Interviewer: The target is a PilZ domain protein from Pseudooctadecabacter, and the binder is a 93-residue minibinder.
Target sequence: MKYRAHRYPTRFPVTVDIGGTGVRAVITSISSSGACLNMQPAPKTGQMLTLRHTNTRHVAKVKWATEDKAGIAFSPPLSKPALDRIRFGVNQIGGHTRPRKIGFAG
Starting binder, the first parent sequence: QLPNLSRRQRRRLRRYYRRFRRVIRAIEQGQRINPESVVSNNFLPMIAAMSLDDLEAMRDILEEQEDQTSNEDVAWFLLTLISEMNYEIARKA

Here is the predicted structure of the unmutated complex.
């Protein structure tokens, strides 16, 4: 049995390269194996994508698409640092991005 | 309002924000700016040098600005910048 990687909500900007054309997209959920994108126009199932953000690049294949969303699988899966970069690219509800330290004595 | 900042921190944050505002104004005036290049070339060293407290405060300010702008290119610049600040916050934590 394969373990499914946990999916995290996020809001992370990427530019998706499709045939030399860049399309702005937002990653809305992320795991080491895949992501959900909001983008328009959405890509087609089976398409290979390159996702760019500043100096980083990831290659993925489209597993499903709607008019304005796509599910992708990374090839290869993301390393932990790459996942963390995207996972922590969003502030949490209430303006915080990390939990407060526990064990503080005051 | 965010009332709990020291006077010295507020001065630092205003200085940082002026640099971002220069880019925002250029975008609003129609200059062609690649937000990813500007962030990576001009702001990553500054972000890496900011303290955790300054990063958290500035990120909150920029999130508010991103929420309020109707200019899609400004919003993209801010979101790109915020994503790099959030990563640095996680690294420093």
């Amino acid at each position: 049995m394969k373990y499914r990687a946990h999916r995290y909500p996020t809001r992370f900007p990427v530019t998706v390269d499709i045939g030399g054309t860049g399309v702005r997209a937002v990653i809305t959920s992320i795991s080491s194996s895949g992501a959900c994108l909001n983008m328009q126009p959405a890509p087609k199932t089976g398409q290979m994508l390159t996702l760019r953000h500043t100096n980083t690049r990831h290659v993925a294949k489209v597993k499903w698409a709607t008019e304005d969303k796509a599910g992708i699988a990374f090839s290869p899966p993301l390393s932990k640092p790459a996942l963390d970069r995207i996972r922590f690219g969003v502030n949490q509800i209430g303006g915080h991005t990390r939990p407060r330290k526990i064990g503080f004595a005051g | 309002q965010l009332p709990n900042l020291s006077r010295r921190q507020r001065r630092r944050l205003r200085r940082y924000y002026r640099r971002f505002r220069r880019v925002i104004r250029a975008i609003e005036q129609g200059q062609r700016i690649n937000p990813e290049s500007v962030v990576s070339n001009n702001f990553l060293p500054m972000i890496a040098a900011m303290s955790l407290d300054d990063l958290e405060a500035m990120r909150d300010i920029l999130e508010e600005q991103e929420d309020q702008t109707s200019n899609e290119d400004v919003a993209w610049f801010l979101l790109t910048l915020i994503s790099e600040m959030n990563y640095e916050i996680a690294r420093k934590a």
Structures and outcomes alike are computed, the outcomes from interface scores; nothing here is measured in an experiment.

Interviewer: The first step is S83F. S83 sits on the binder's helix 4, packs on the target's F12 and P13, and hydrogen-bonds to the target's H53. What's the likely effect?

Designer: Likely a large loss in binding, so S83 stays. The model finds no reliable placement for F83. Phenylalanine is much bigger than serine and can't replace the hydrogen bond to H53, which probably explains the drop.

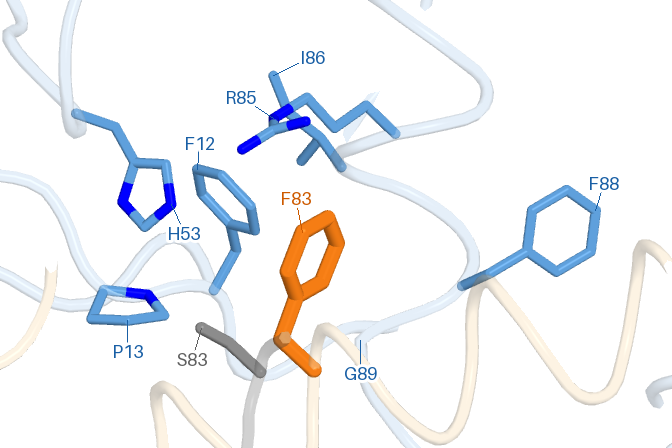
Close-up of S83F, with the old side chain gray, the new one orange and target residues including F12, P13 and H53 blue. Only one of the repeated predictions is pictured each time, with dashes for its possible hydrogen bonds; a bond that most other predictions lack is treated as absent in the text.

Interviewer: Next is L79F, also on helix 4. L79 packs on the target's R11 and P13. I'm worried the edit might wreck binding. Should I be?

Designer: No, it is predicted to improve binding, and F79 is carried into the parent sequence. F79 still packs on R11 and P13 and now also reaches F12 and V26, while the binder's W76 gives up its contact with V14. The larger aromatic ring probably covers more of this greasy patch.

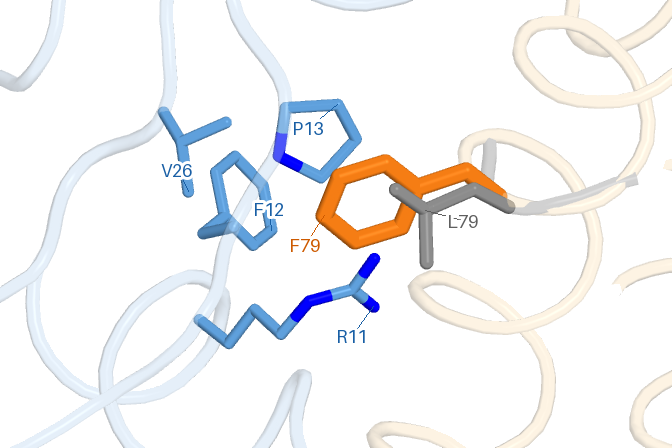
Close-up of L79F, with target residues R11, F12, P13 and V26.

Interviewer: Now helix 2. E36 hydrogen-bonds to the target's T15 and packs on H53 and T54. Is E36Y expected to increase the affinity of the binder for the target?

Designer: No; a large decrease is expected, and E36 stays. Y36 has no dependable modelled position, so there are no new contacts to read. The edit swaps a charged acid for a bulky aromatic ring, and this spot probably tolerates neither change well.

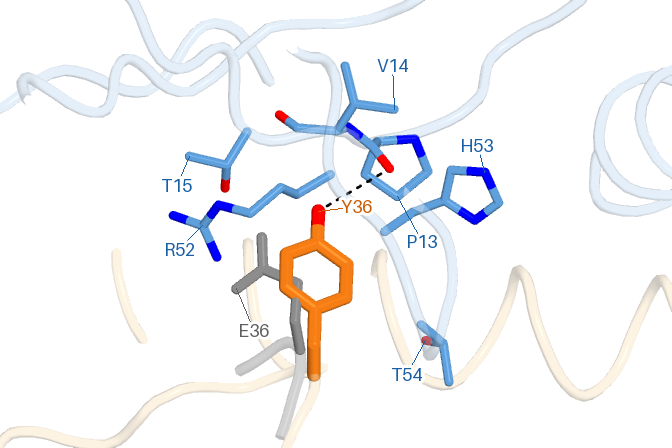
Close-up of E36Y, with target residues including T15, R52, H53 and T54.

Interviewer: Back to helix 4, where W76 packs on the target's P13 and R24. After W76F, how well does this binder bind?

Designer: Probably far less well than before, so W76 stays. The prediction doesn't settle on a pose for F76. Phenylalanine keeps the aromatic character but has less surface, which may leave the contact underfilled.

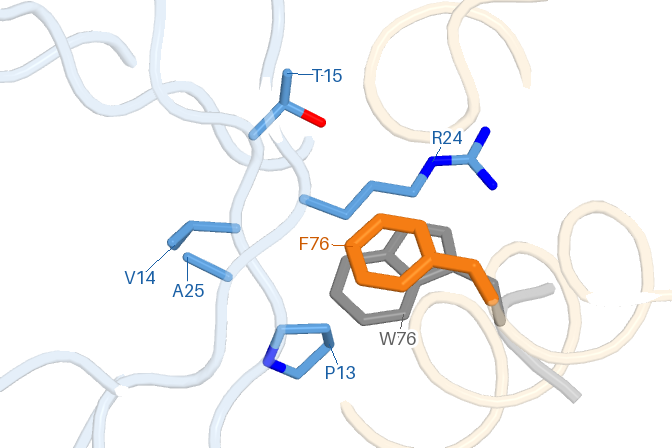
Close-up of W76F, with target residues including P13, V14 and R24.

Interviewer: R18 is on helix 1 and has no steady contact with the target. Would the R18V variant bind better or worse than the parent sequence?

Designer: Neither; about the same is predicted, and R18 is kept. V18 has no steady target contact either. Losing a positive charge here seems to matter little, presumably because the position lies outside the interface.

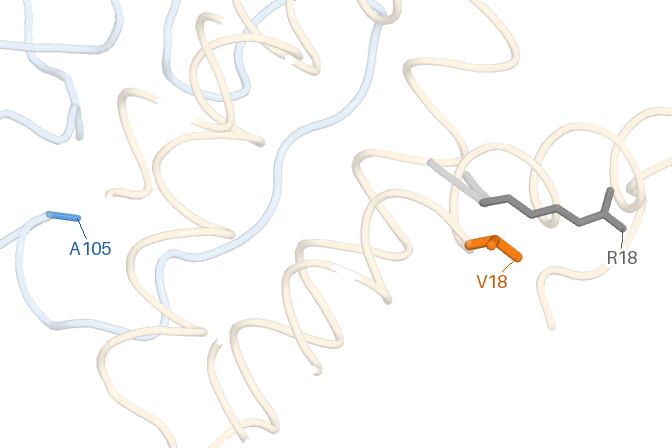
Close-up of R18V, with target residue A105.

Interviewer: This step returns to S83, which packs on F12 and P13 and hydrogen-bonds to H53. If we introduced S83Y, should we expect the binder to improve?

Designer: No, expect a steep decline; S83 stays. Y83 actually gains contacts: it packs on the target's R11, F12, P13, I86 and G89 and hydrogen-bonds to the backbone of R85, I86 and G89. But the whole pose shifts, the bond to H53 goes, and the binder's R59 loses its contacts with N91. Size is the likely problem, since the ring seems to need room that serine doesn't.

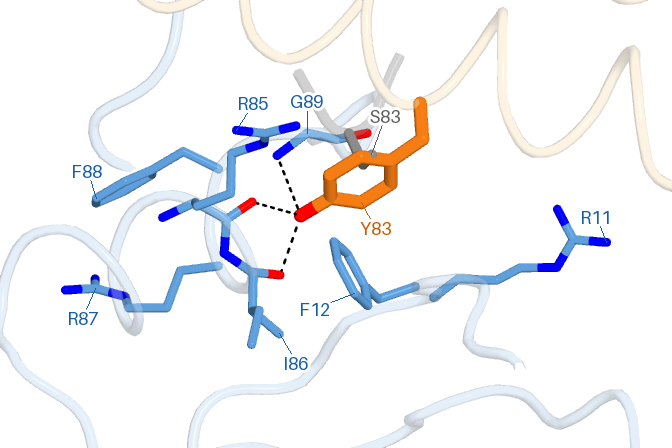
Close-up of S83Y, with target residues including F12, R85, I86 and G89.

Interviewer: Q68 on helix 3 has no steady target contact. What's the likely effect of Q68W?

Designer: Likely a loss in binding, so Q68 is kept. W68 only grazes the target's K101. The contacts don't explain why the prediction gets worse; they show only that a large aromatic side chain finds little to hold here.

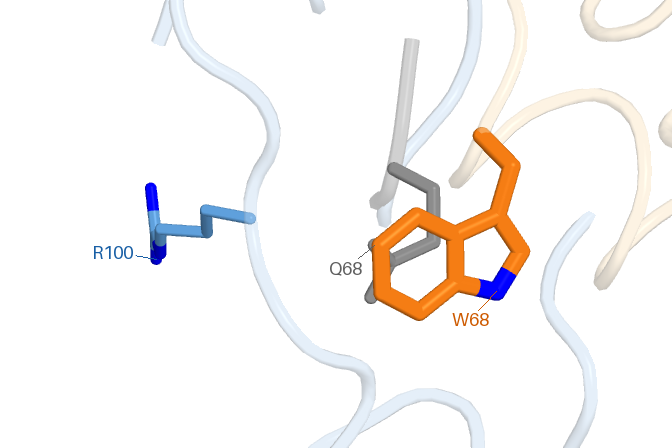
Close-up of Q68W, with target residue R100.

Interviewer: S40 on helix 2 packs on the target's T54. I'm worried S40D might wreck binding. Should I be?

Designer: Yes, binding is predicted to worsen, and by a lot. S40 stays. D40 can't be placed with confidence. The edit adds a negative charge beside T54, which has no charge to pair with it, and that may be the cost.

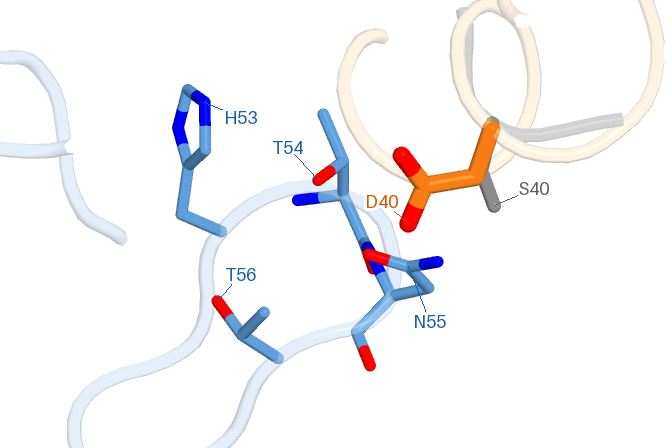
Close-up of S40D, with target residues H53, T54, N55 and T56.

Interviewer: Y87, near the end of helix 4, packs on the target's D84 and R85, and its backbone hydrogen-bonds with the backbone of F88. Is Y87H expected to increase affinity?

Designer: No; a large decrease is expected, and Y87 stays. The model gives no trustworthy position for H87. Histidine's ring is smaller and more polar than tyrosine's, so it probably packs less well on D84 and R85.

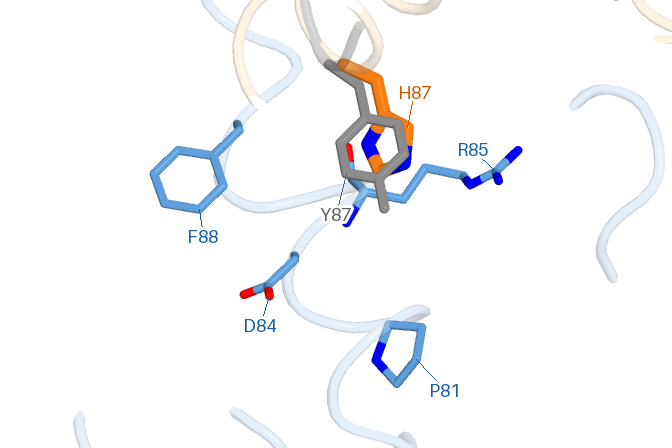
Close-up of Y87H, with target residues P81, D84, R85 and F88.

Interviewer: E72, at the start of helix 4, makes only a faint contact with the target's R24. After E72M, how well does this binder bind?

Designer: Probably much less well than before, so E72 is kept. M72 has no reliable pose. The edit removes a negative charge near a positive arginine, which could hurt, but so faint a contact doesn't account for so large a drop.

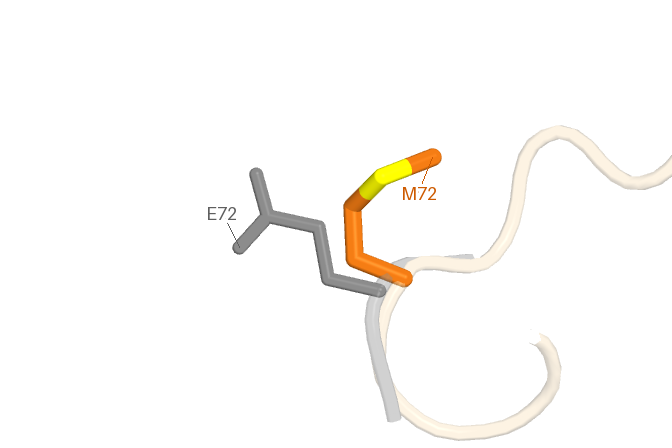
Close-up of E72M, with no target residue close enough to be drawn.

Interviewer: E36 again, with its hydrogen bond to T15 and its packing on H53 and T54. Would the E36D variant bind better or worse than the parent sequence?

Designer: Better, by prediction, and D36 joins F79 in the parent sequence. D36 still packs on H53 and T54. Its side chain gives up the bond to T15 and hydrogen-bonds to the backbone of T54 instead, while the binder's S40 picks up packing on N55. Aspartate keeps the negative charge on a shorter side chain, which seems to suit this spot.

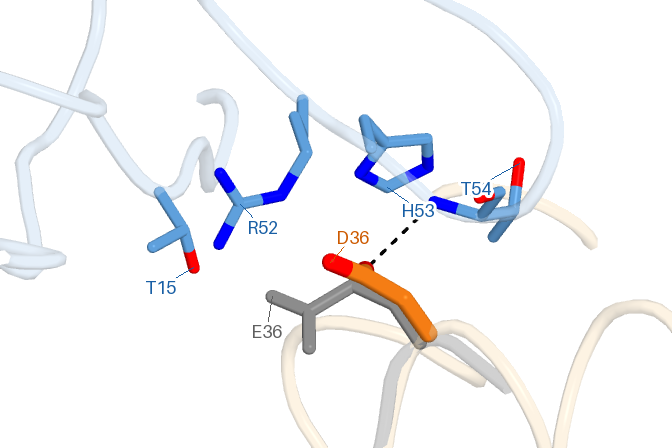
Close-up of E36D, with target residues T15, R52, H53 and T54.

Interviewer: F79 now packs on R11, F12, P13 and V26. If we introduced F79Y, should we expect the binder to improve?

Designer: No, expect a decline; F79 stays. Y79 hydrogen-bonds to the backbone of R11 and still packs on R11, P13 and V26, but it loses F12. Elsewhere, the binder's E66 loses its salt bridge with R11, while E63 gains one with R98. The added hydroxyl is polar, and probably sits less comfortably in a mostly greasy patch.

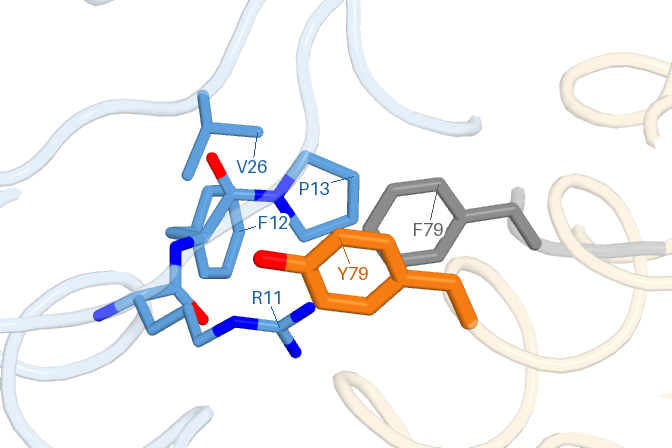
Close-up of F79Y, with target residues R11, F12, P13 and V26.

Interviewer: D36 packs on H53 and T54 and hydrogen-bonds to the backbone of T54. What's the likely effect of D36G?

Designer: Likely a large loss in binding, so D36 stays. The model offers no confident placement. Glycine has no side chain to make those contacts, which is the probable reason.

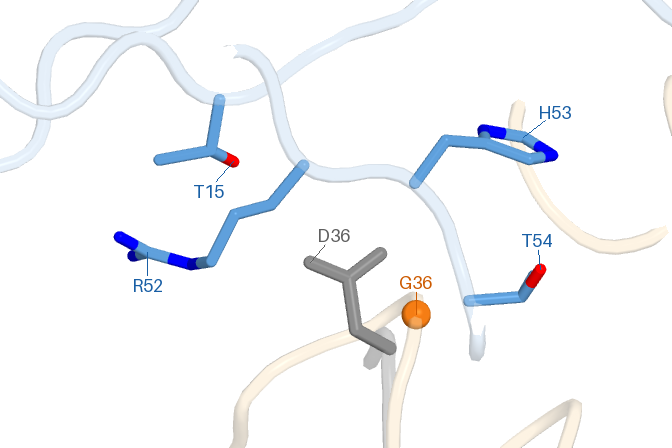
Close-up of D36G, with target residues T15, R52, H53 and T54.

Interviewer: A93 is the binder's last residue, in a loop, with no steady target contact. I'm worried A93F might wreck binding. Should I be?

Designer: No, it seems to leave predicted binding alone, and A93 is kept. F93 finds no steady target contact either. The binder's E63 gains packing on N91, with no visible benefit overall. The new ring probably lies too far from the target to matter.

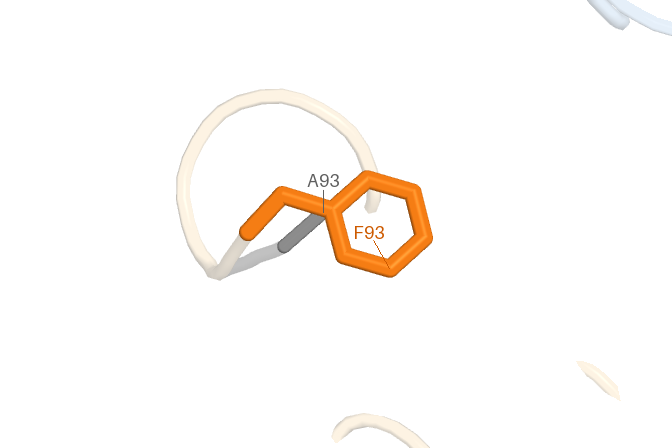
Close-up of A93F, with no target residue close enough to be drawn.

Interviewer: In the current parent sequence, W76 packs on P13, V14 and R24. Is W76Q expected to increase affinity?

Designer: No; a large decrease is expected, and W76 stays. Q76 has no dependable pose. Glutamine lacks the broad aromatic surface that tryptophan lays on these residues, which likely explains the loss.

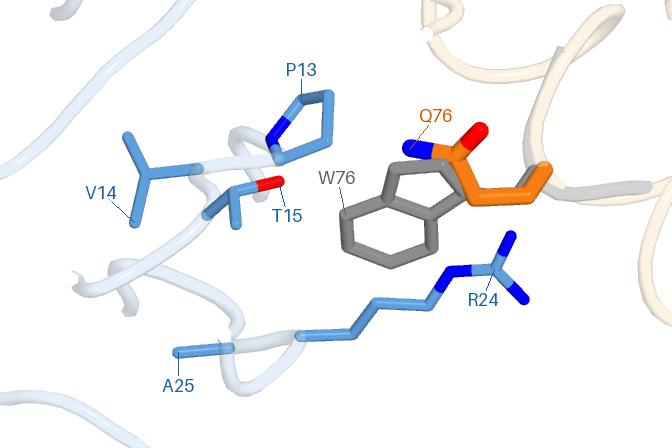
Close-up of W76Q, with target residues including P13, V14 and R24.

Interviewer: W76F comes up again, this time with D36 in place. W76 still packs on P13, V14 and R24. After the edit, how well does this binder bind?

Designer: Probably far less well than before, so W76 is kept. This time F76 can be read: it holds P13 and R24 but loses V14, while the binder's E84 gains packing on H53. The smaller ring probably covers too little.

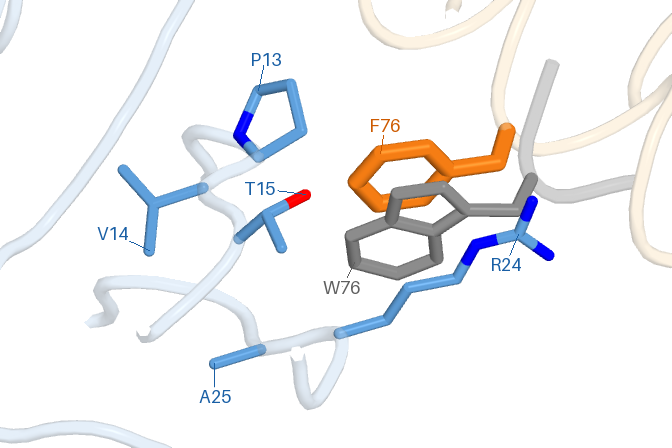
Close-up of W76F in the later parent sequence, with target residues including P13, V14 and R24.

Interviewer: Which sequence comes out best?

Designer: The one carrying L79F/E36D, predicted to bind far better than the starting design, with a confident modelled interface.
Final binder: QLPNLSRRQRRRLRRYYRRFRRVIRAIEQGQRINPDSVVSNNFLPMIAAMSLDDLEAMRDILEEQEDQTSNEDVAWFLFTLISEMNYEIARKA

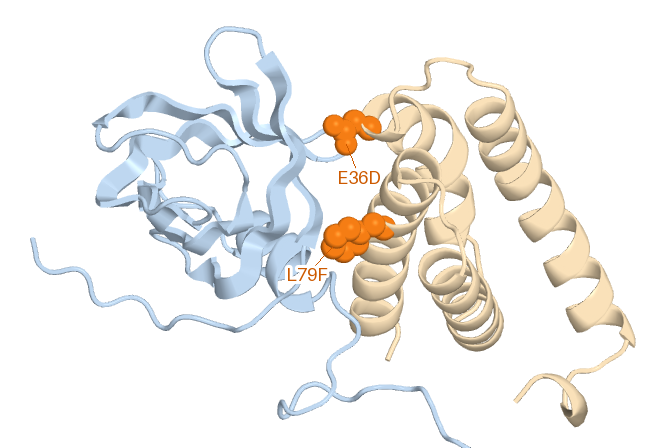
The whole final complex, target pale blue and binder pale orange, with the side chains that differ from the start as orange spheres.

Interviewer: So what does this target want from a binder?

Designer: Mostly a well-fitted helix 4. The predictions favor a large, flat aromatic at 76, where tryptophan outdoes phenylalanine and glutamine against P13, V14 and R24. At 79 they favor a greasy aromatic: phenylalanine beats both leucine and tyrosine over R11, F12, P13 and V26. Position 83 wants something small that can bond to H53; both bulky aromatics tried there fare badly, even the one that gains contacts. At 87, tyrosine is favored over histidine.

On helix 2, position 36 wants a short acid near H53 and T54. Aspartate beats glutamate, while tyrosine and glycine do badly in the parents where they were tried. Keep S40 uncharged, at least as far as aspartate shows.

Charge pairs also recur in the final model: the binder's E66 with R11, D73 with R24, and E84 with R85. N86 hydrogen-bonds to the backbone of G89, and E63 to N91. None of these five was edited, so their importance is inferred from contacts alone. E72 looks worth keeping, though the reason is unclear.

Avoid bulk where the fit is tight, and don't expect added aromatics away from the interface to help: at 93 one changes nothing, and at 68 one is predicted to hurt.